The target was a bacterial transcriptional regulator of the BlaI/MecI/CopY family: MAKEEITPSEWQIMEVLWACGEPLTSSEVYKRMQGNVDMSMRMVRVLMNRLNQKDILGYTVDEHDSRVYHYYVQRSREECVKEKSRKFVDSYFSGSGTNAMAALLQSFALTDEQIKELEEILEKSKGQNAESSDKKSS

The starting design was a 68-residue minibinder: MSDEEDKKFLKMIREFLRIARPLISAFNELIKRSPNPAKVRQQLDFMIEVFKYAFEFMIEDFEKKKKQ

The predicted pose of the binder on its target:
Amino acid sequence: MAKEEITPSEWQIMEVLWACGEPLTSSEVYKRMQGNVDMSMRMVRVLMNRLNQKDILGYTVDEHDSRVYHYYVQRSREECVKEKSRKFVDSYFSGSGTNAMAALLQSFALTDEQIKELEEILEKSKGQNAESSDKKSS
Amino acid sequence: MSDEEDKKFLKMIREFLRIARPLISAFNELIKRSPNPAKVRQQLDFMIEVFKYAFEFMIEDFEKKKKQ
């Protein structure tokens, strides 16, 4: 349970498998990630093997080629999202809310560019929304 | 049934919203600026989903504490 946390890179792979809803080979996962996520074929293979060792993915062996594995999910997306949310809440209340929020944002696998843009928007918003009006809106 | 516990809980919720609300607004601005708005929208939807369950767990944890 605690030792089997899905890392941000592994989560990107899981989103492909959950969206597809049927077993995929690592090559098929890699192809579906092209254009959205910059991940090498080698990294996809390593991470899918780690997800299998964590018992998050199972596999069946291809009927015609015993070296080809068809990976299937063993944990629903909803279960995994709830676990992520539970860990966020536990961290939030046992420590600094700012640190917990920062850790959560890092787990979303945002690109460096997205993080920079978010920081710029938030900084601008602080200058405008941090005005003395403590009741922003209801 | 402690007034102190209720006030403490409400303060925690207000602090969470103080951070979460501007963050959601920032994602909406990012969608407007992004060359791939659909992807940013998916990231926003994911964050909102996590926040929804977090809220449910905060309420559950608070209710358990009151029963202790």
């Amino acid at each position: 349970m605690a030792k089997e946390e899905i890392t941000p890179s592994e989560w990107q792979i899981m989103e492909v498998l959950w969206a597809c809803g049927e077993p995929l080979t690592s090559s098929e996962v890699y192809k579906r990630m092209q254009g959205n996520v910059d991940m090498s074929m080698r990294m996809v293979r390593v991470l899918m093997n780690r997800l299998n060792q964590k018992d998050i993915l199972g596999y069946t062996v291809d009927e015609h080629d015993s070296r080809v594995y068809h990976y299937y999910v063993q944990r629903s997306r909803e279960e995994c999202v709830k676990e992520k949310s539970r860990k966020f809440v536990d961290s939030y209340f046992s420590g600094s809310g700012t640190n917990a929020m920062a850790a959560l944002l890092q787990s979303f696998a945002l690109t460096d560019e997205q993080i920079k843009e978010l920081e710029e928007i938030l900084e601008k918003s602080k200058g405008q929304n941090a005005e003395s009006s403590d009741k922003k809106s209801s | 049934m402690s007034d102190e516990e209720d006030k403490k809980f409400l303060k925690m919720i207000r602090e969470f919203l103080r951070i979460a609300r501007p963050l959601i607004s920032a994602f909406n601005e990012l969608i407007k600026r992004s060359p791939n708005p659909a992807k940013v929208r998916q990231q926003l939807d994911f964050m909102i989903e996590v926040f929804k369950y977090a809220f449910e767990f905060m309420i559950e944890d608070f209710e358990k504490k009151k029963k202790q």

The binder laid two helices across a largely helical site. Its first helix met a nonpolar stretch of the target running from Phe88 and Phe93 through Met101 and Leu105 to Leu118, Ile121 and Leu122. Its second ran past the target's Leu110, Phe108 and Trp11 and along Val81 to Val89, with salt bridges to Arg77 and Arg86. All structures and binding effects here are computed estimates, which only experiments could confirm.

The first variant, K39Q, was predicted to strengthen binding. On the binder's second helix, Lys39 had only grazed the target's Asn36, whereas Gln39 hydrogen-bonded to the target's Ala109 backbone and to Gln114. An amide can both donate and accept hydrogen bonds, which probably suited this polar edge. The variant became the parent.

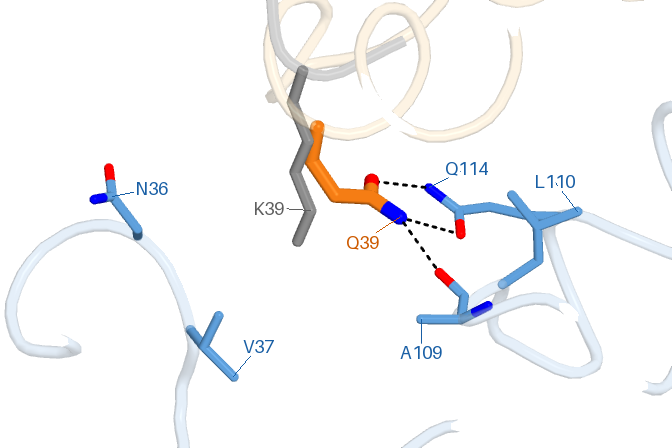
K39Q near the target's Asn36, Ala109 and Gln114, with the old side chain gray, the new one orange and target residues blue. In every panel, a dashed line is a polar contact in that particular model; the text counts only contacts that most of the models share.

F27Y/V40T was much less likely to bind, by the model. In the first helix, Phe27 had nestled against the target's Leu105, Leu110 and Leu118; Tyr27 found no lasting contact, the pose shifted, and neighboring contacts with Ile121 and Leu122 disappeared. Position 40 only brushed the target's Gln114 either way, so I suspect the cost lay in bringing a hydroxyl into a leucine cluster.

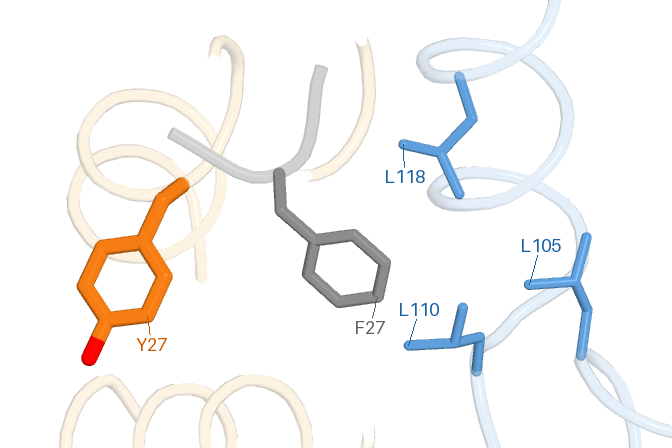
F27Y with the target's Leu105, Leu110 and Leu118.

M12Q/Y53N left predicted binding about the same, and the parent stayed. Gln12 rested on the target's Phe93 as methionine had. Asn53 gave up most of the tyrosine's packing against the target's Val81 and Lys82, which suggests that this second-helix ring was not essential.

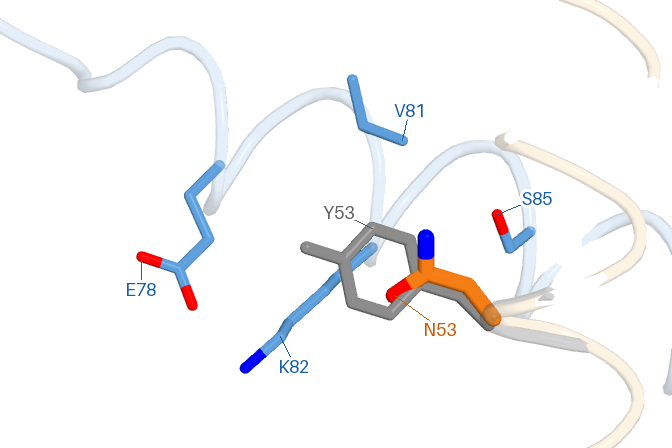
Y53N with the target's Val81, Lys82 and Ser85.

P22E/A54S was computed to be favorable and became the parent. The contacts offered little explanation. Glu22, like the proline, hardly reached the target's Leu122, Ser54 sat on Phe88 as alanine had, and some second-helix packing on Val81 and Phe108 was lost. Removing a proline may have steadied the first helix, but neither mutation was tried alone.

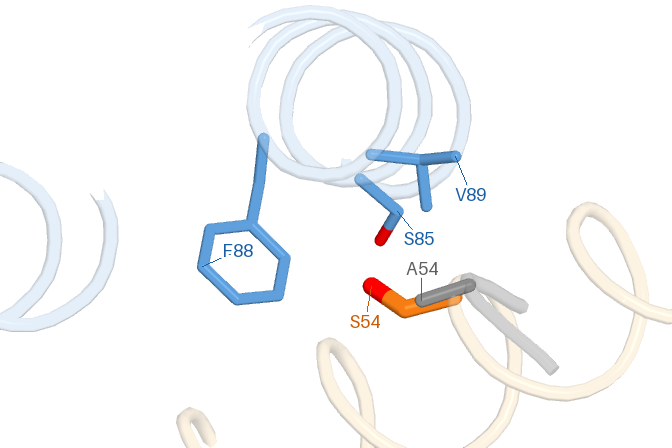
A54S with the target's Ser85, Phe88 and Val89.

With E29P/S54R, the prediction was severely damaging, and the model could not place the binder reliably. Glu29 had leaned on the target's Ile121 and Ser54 on Phe88. Either mutation could have been responsible: proline interrupts a helix's backbone hydrogen bonds, and arginine brings bulk and charge to a spot that had held only small residues.

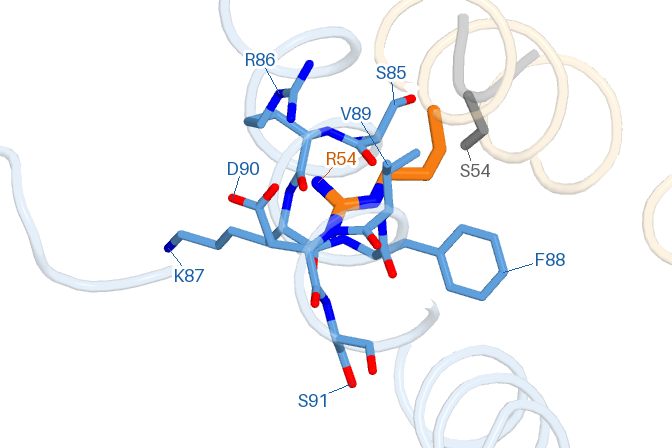
S54R, laid onto the earlier design's pose, near the target's Ser85, Phe88 and Val89.

M12Q/S54A was predicted to be tolerated, without a gain, and was set aside. Both positions kept their partners, the target's Phe93 and Phe88, and binder Val50 regained Phe108. The serine hydroxyl thus seemed dispensable, hinting that the earlier gain owed more to position 22.

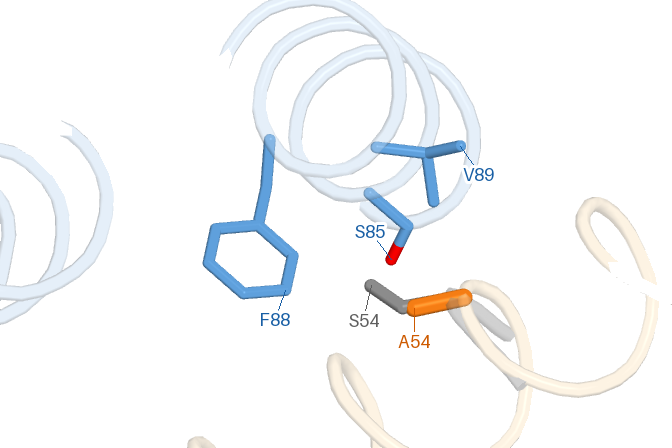
S54A with the target's Ser85, Phe88 and Val89.

S54A/F57N was predicted to weaken binding. Late in the second helix, Phe57 had spread over the target's Lys82, Ser85 and Arg86, while Asn57 held only Arg86. Since Ala54 still met Phe88 and had just appeared harmless, the missing ring was the likelier cause. Lysine and arginine have long carbon stems that an aromatic face can cover well.

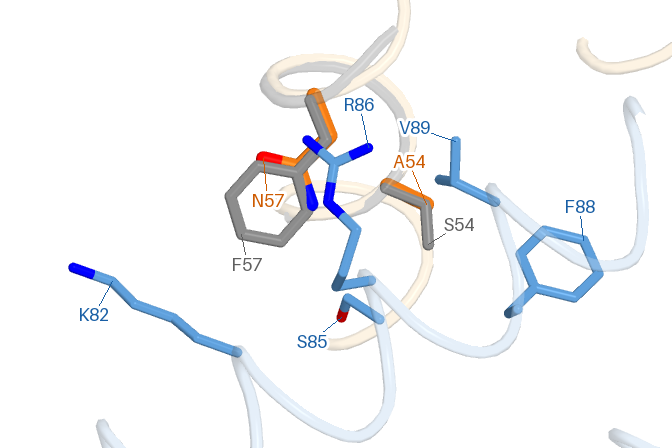
F57N and S54A with the target's Lys82, Ser85, Arg86 and Phe88.

The model also found F16H/R18Q unfavorable. In the first helix, Phe16 had joined the target's Phe88, Tyr92 and Met101, but the smaller, more polar histidine retained only Phe88. Neither residue at position 18 made a persistent target contact, so the loss probably came from leaving this hydrophobic patch less well filled.

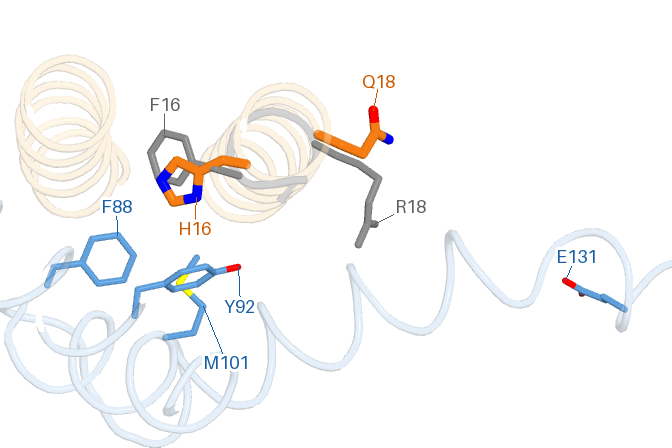
F16H and R18Q with the target's Phe88, Tyr92 and Met101.

N36Q/Q39N was computed to be strongly unfavorable and yielded no dependable pose. The binder's Asn36, in the loop between its helices, had only skimmed the target's own Asn36, while Gln39 had bonded to Ala109 and Gln114. Asparagine at 39 may have been too short to reach those partners, though the loop mutation could also have disturbed the turn.

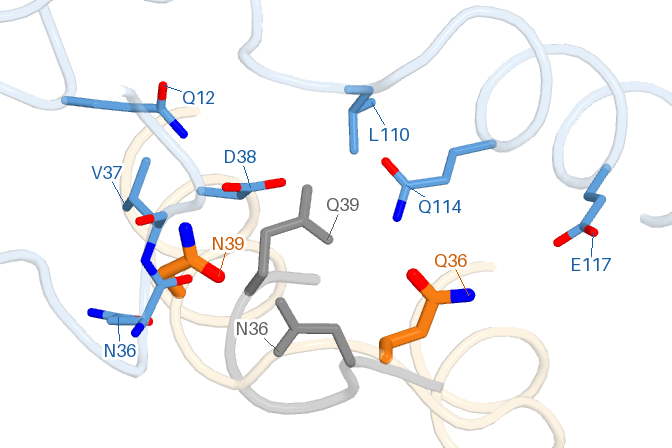
Q39N and N36Q, laid onto the earlier design's pose, near the target's Asn36, Leu110 and Gln114.

For F46W/Y53F, the model predicted much weaker binding, which the contacts did not readily explain. In the second helix, Trp46 kept the phenylalanine's partners, the target's Trp11, Lys84 and Phe108, and added Ser107. Phe53 kept Val81 and Lys82 and added Glu78. Binder Val50 lost Lys84, however, so the larger indole may have crowded this stretch despite touching more of it.

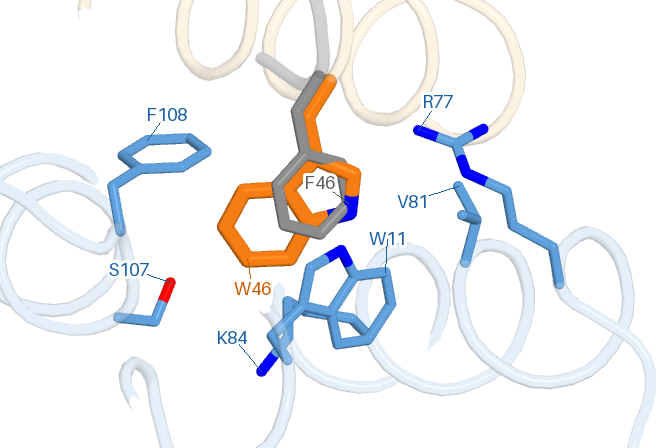
F46W with the target's Trp11, Lys84, Ser107 and Phe108.

L30F/F51Y made no real difference to predicted binding and was not kept. Phe30 covered the target's Gln114, Glu117 and Leu118 just as leucine had, while Tyr51 held Met101 but let go of Leu104. New hydrogen bonds elsewhere, including one from binder Arg18 to the target's Ser125, may have offset the packing lost at binder Ala26 and Phe27.

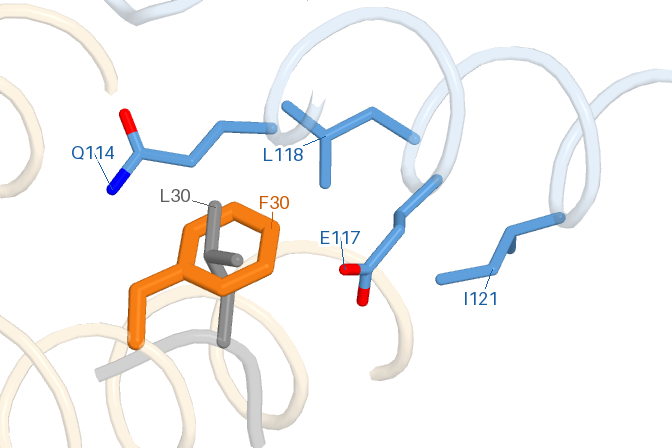
L30F with the target's Gln114, Glu117 and Leu118.

F46I/S54L was predicted to be highly damaging. Ile46 kept the old contacts and added the target's Glu15, and Leu54 reached Val89 as well as Phe88. Yet the binder's Phe16 and Phe51 both lost Met101, and its Phe57 lost Lys82. Leucine at 54 may have propped the surfaces apart, consistent with the poor showing of the arginine variant, although the β-branched isoleucine could have contributed.

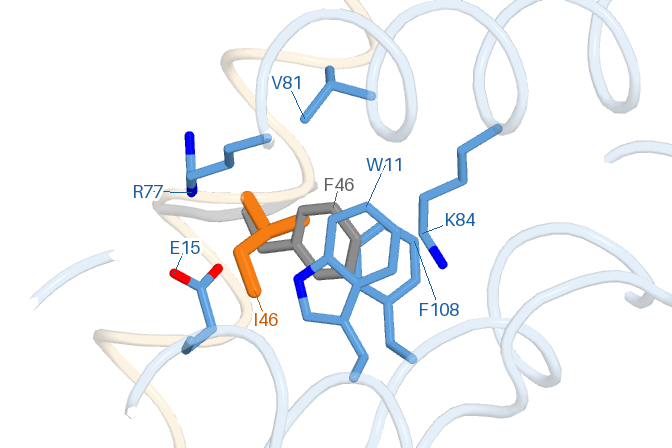
F46I with the target's Trp11, Glu15, Lys84 and Phe108.

A26W/Q42S came out about as likely to bind as the parent, by the model, and was dropped. Ala26 had touched the target's Ile121 and Leu122; tryptophan lay over Glu117, Leu118 and Ile121 instead. Ser42 lost the glutamine's already faint contacts. The first helix gained hydrogen bonds to the target's Ser125 and Asn129 but shed packing nearby, apparently an even trade.

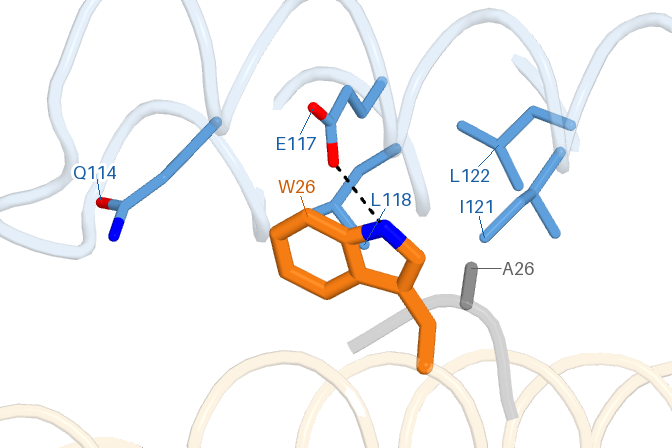
A26W with the target's Glu117, Leu118, Ile121 and Leu122.

M12Q/F46L was predicted to be advantageous and was carried forward. Gln12 again stayed on the target's Phe93, and Leu46 kept Trp11 and Phe108 while releasing Lys84. M12Q had appeared in two neutral variants, which points toward the leucine without isolating it. The contacts showed no gain, but leucine may have fitted these aromatics more easily than a ring, and it suits a helix better than isoleucine does.

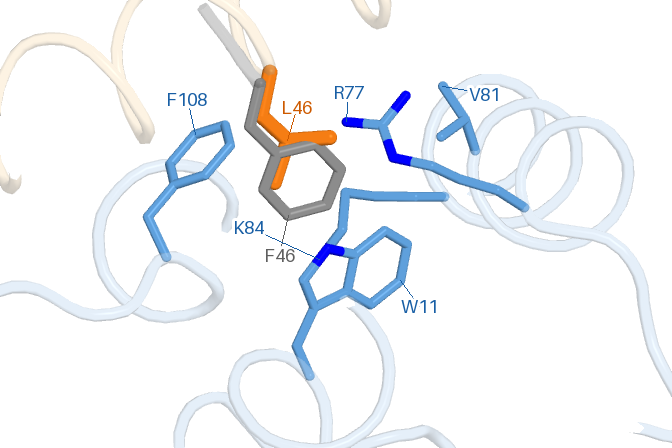
F46L with the target's Trp11, Lys84 and Phe108.

I19M/A26D raised the modelled likelihood of binding and became the parent. In the first helix, Ile19 had met only the target's Met101, whereas the longer, flexible methionine also reached Tyr92, Thr98 and Leu122. Asp26 kept Ile121 but not Leu122. Elsewhere, binder Arg18 bonded to the target's Ser125 and Phe9 and Leu23 added packing, while Phe27, Glu29 and Arg33 lost some. Better filling by Met19 is a plausible explanation, though Asp26 may share the credit.

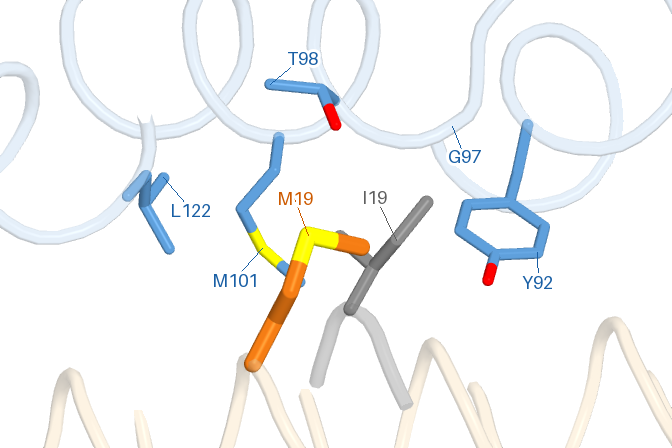
I19M with the target's Tyr92, Thr98, Met101 and Leu122.

L23R/F27I was predicted to weaken binding sharply. Leu23 had sat among the target's Met101, Leu105, Leu118 and Leu122; arginine left them for Ser125 and a hydrogen bond to Gln128. Ile27 kept Leu118 but lost Leu110, and farther along the helix the backbone hydrogen bonds to the target's Tyr92 vanished. A charge in this nonpolar hollow, together with a smaller neighbor, probably unseated the first helix.

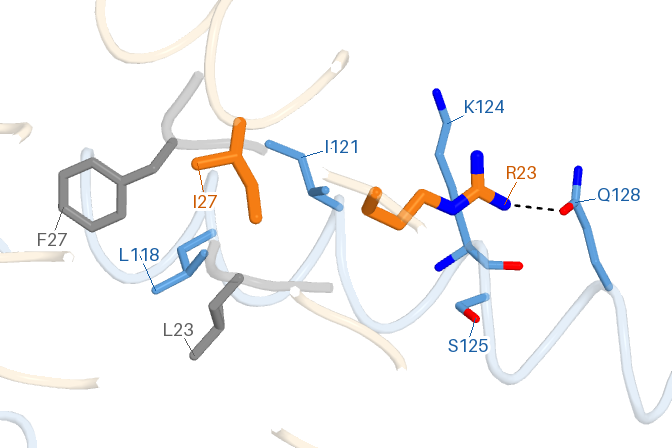
L23R and F27I, with the old binder laid onto the new pose, near the target's Leu118, Ser125 and Gln128.

D26N/Q43E was computed to be neutral, leaving the parent in place. Asn26 lay on the target's Ile121 as aspartate had. Glu43, early in the second helix, preserved the glutamine's hydrogen bond to the target's Ala109 backbone and its packing on Ala109 and Leu110. Charge seemed to matter little at these positions, though opposing effects could have cancelled.

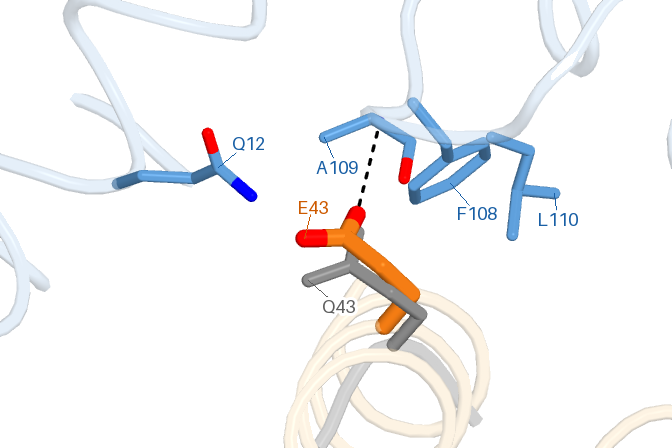
Q43E with the target's Phe108, Ala109 and Leu110.

The best design overall carried M12Q/I19M/P22E/A26D/K39Q/F46L/A54S. It had a confidently modelled interface and was far more likely to bind than the start, by the model: MSDEEDKKFLKQIREFLRMARELISDFNELIKRSPNPAQVRQQLDLMIEVFKYSFEFMIEDFEKKKKQ

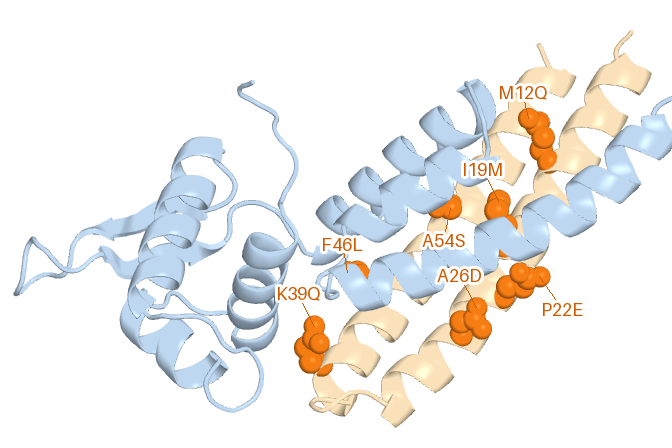
The final complex, with the target pale blue, the binder pale orange and side chains that differ from the start as orange spheres.

For this target, the predictions favored a first helix with a continuous nonpolar face. That meant phenylalanine at binder position 16 against the target's Phe88, Tyr92 and Met101, methionine at 19 reaching toward Leu122, leucine at 23 among Met101, Leu105 and Leu118, and phenylalanine at 27 against Leu110 and Leu118. On the second helix they favored glutamine at 39 to hydrogen-bond with the target's Ala109 backbone, leucine at 46 against Trp11 and Phe108, a small alanine or serine at 54 over Phe88, and an aromatic ring at 57 across Lys82 to Arg86. Binder Glu49 and Asp61 kept their salt bridges to the target's Arg77 and Arg86, though neither was varied. Positions 12, 26, 30 and 53 appeared more forgiving.

The predictions disfavored polar or charged groups at 16, 23 and 27, shorter side chains at 39 and 57, bulk at 54, tryptophan or isoleucine at 46, and proline within the first helix. Most of these lessons are inferences from paired mutations. Extra contacts alone were a poor guide, since larger side chains sometimes touched more of the target while their neighbors lost their hold.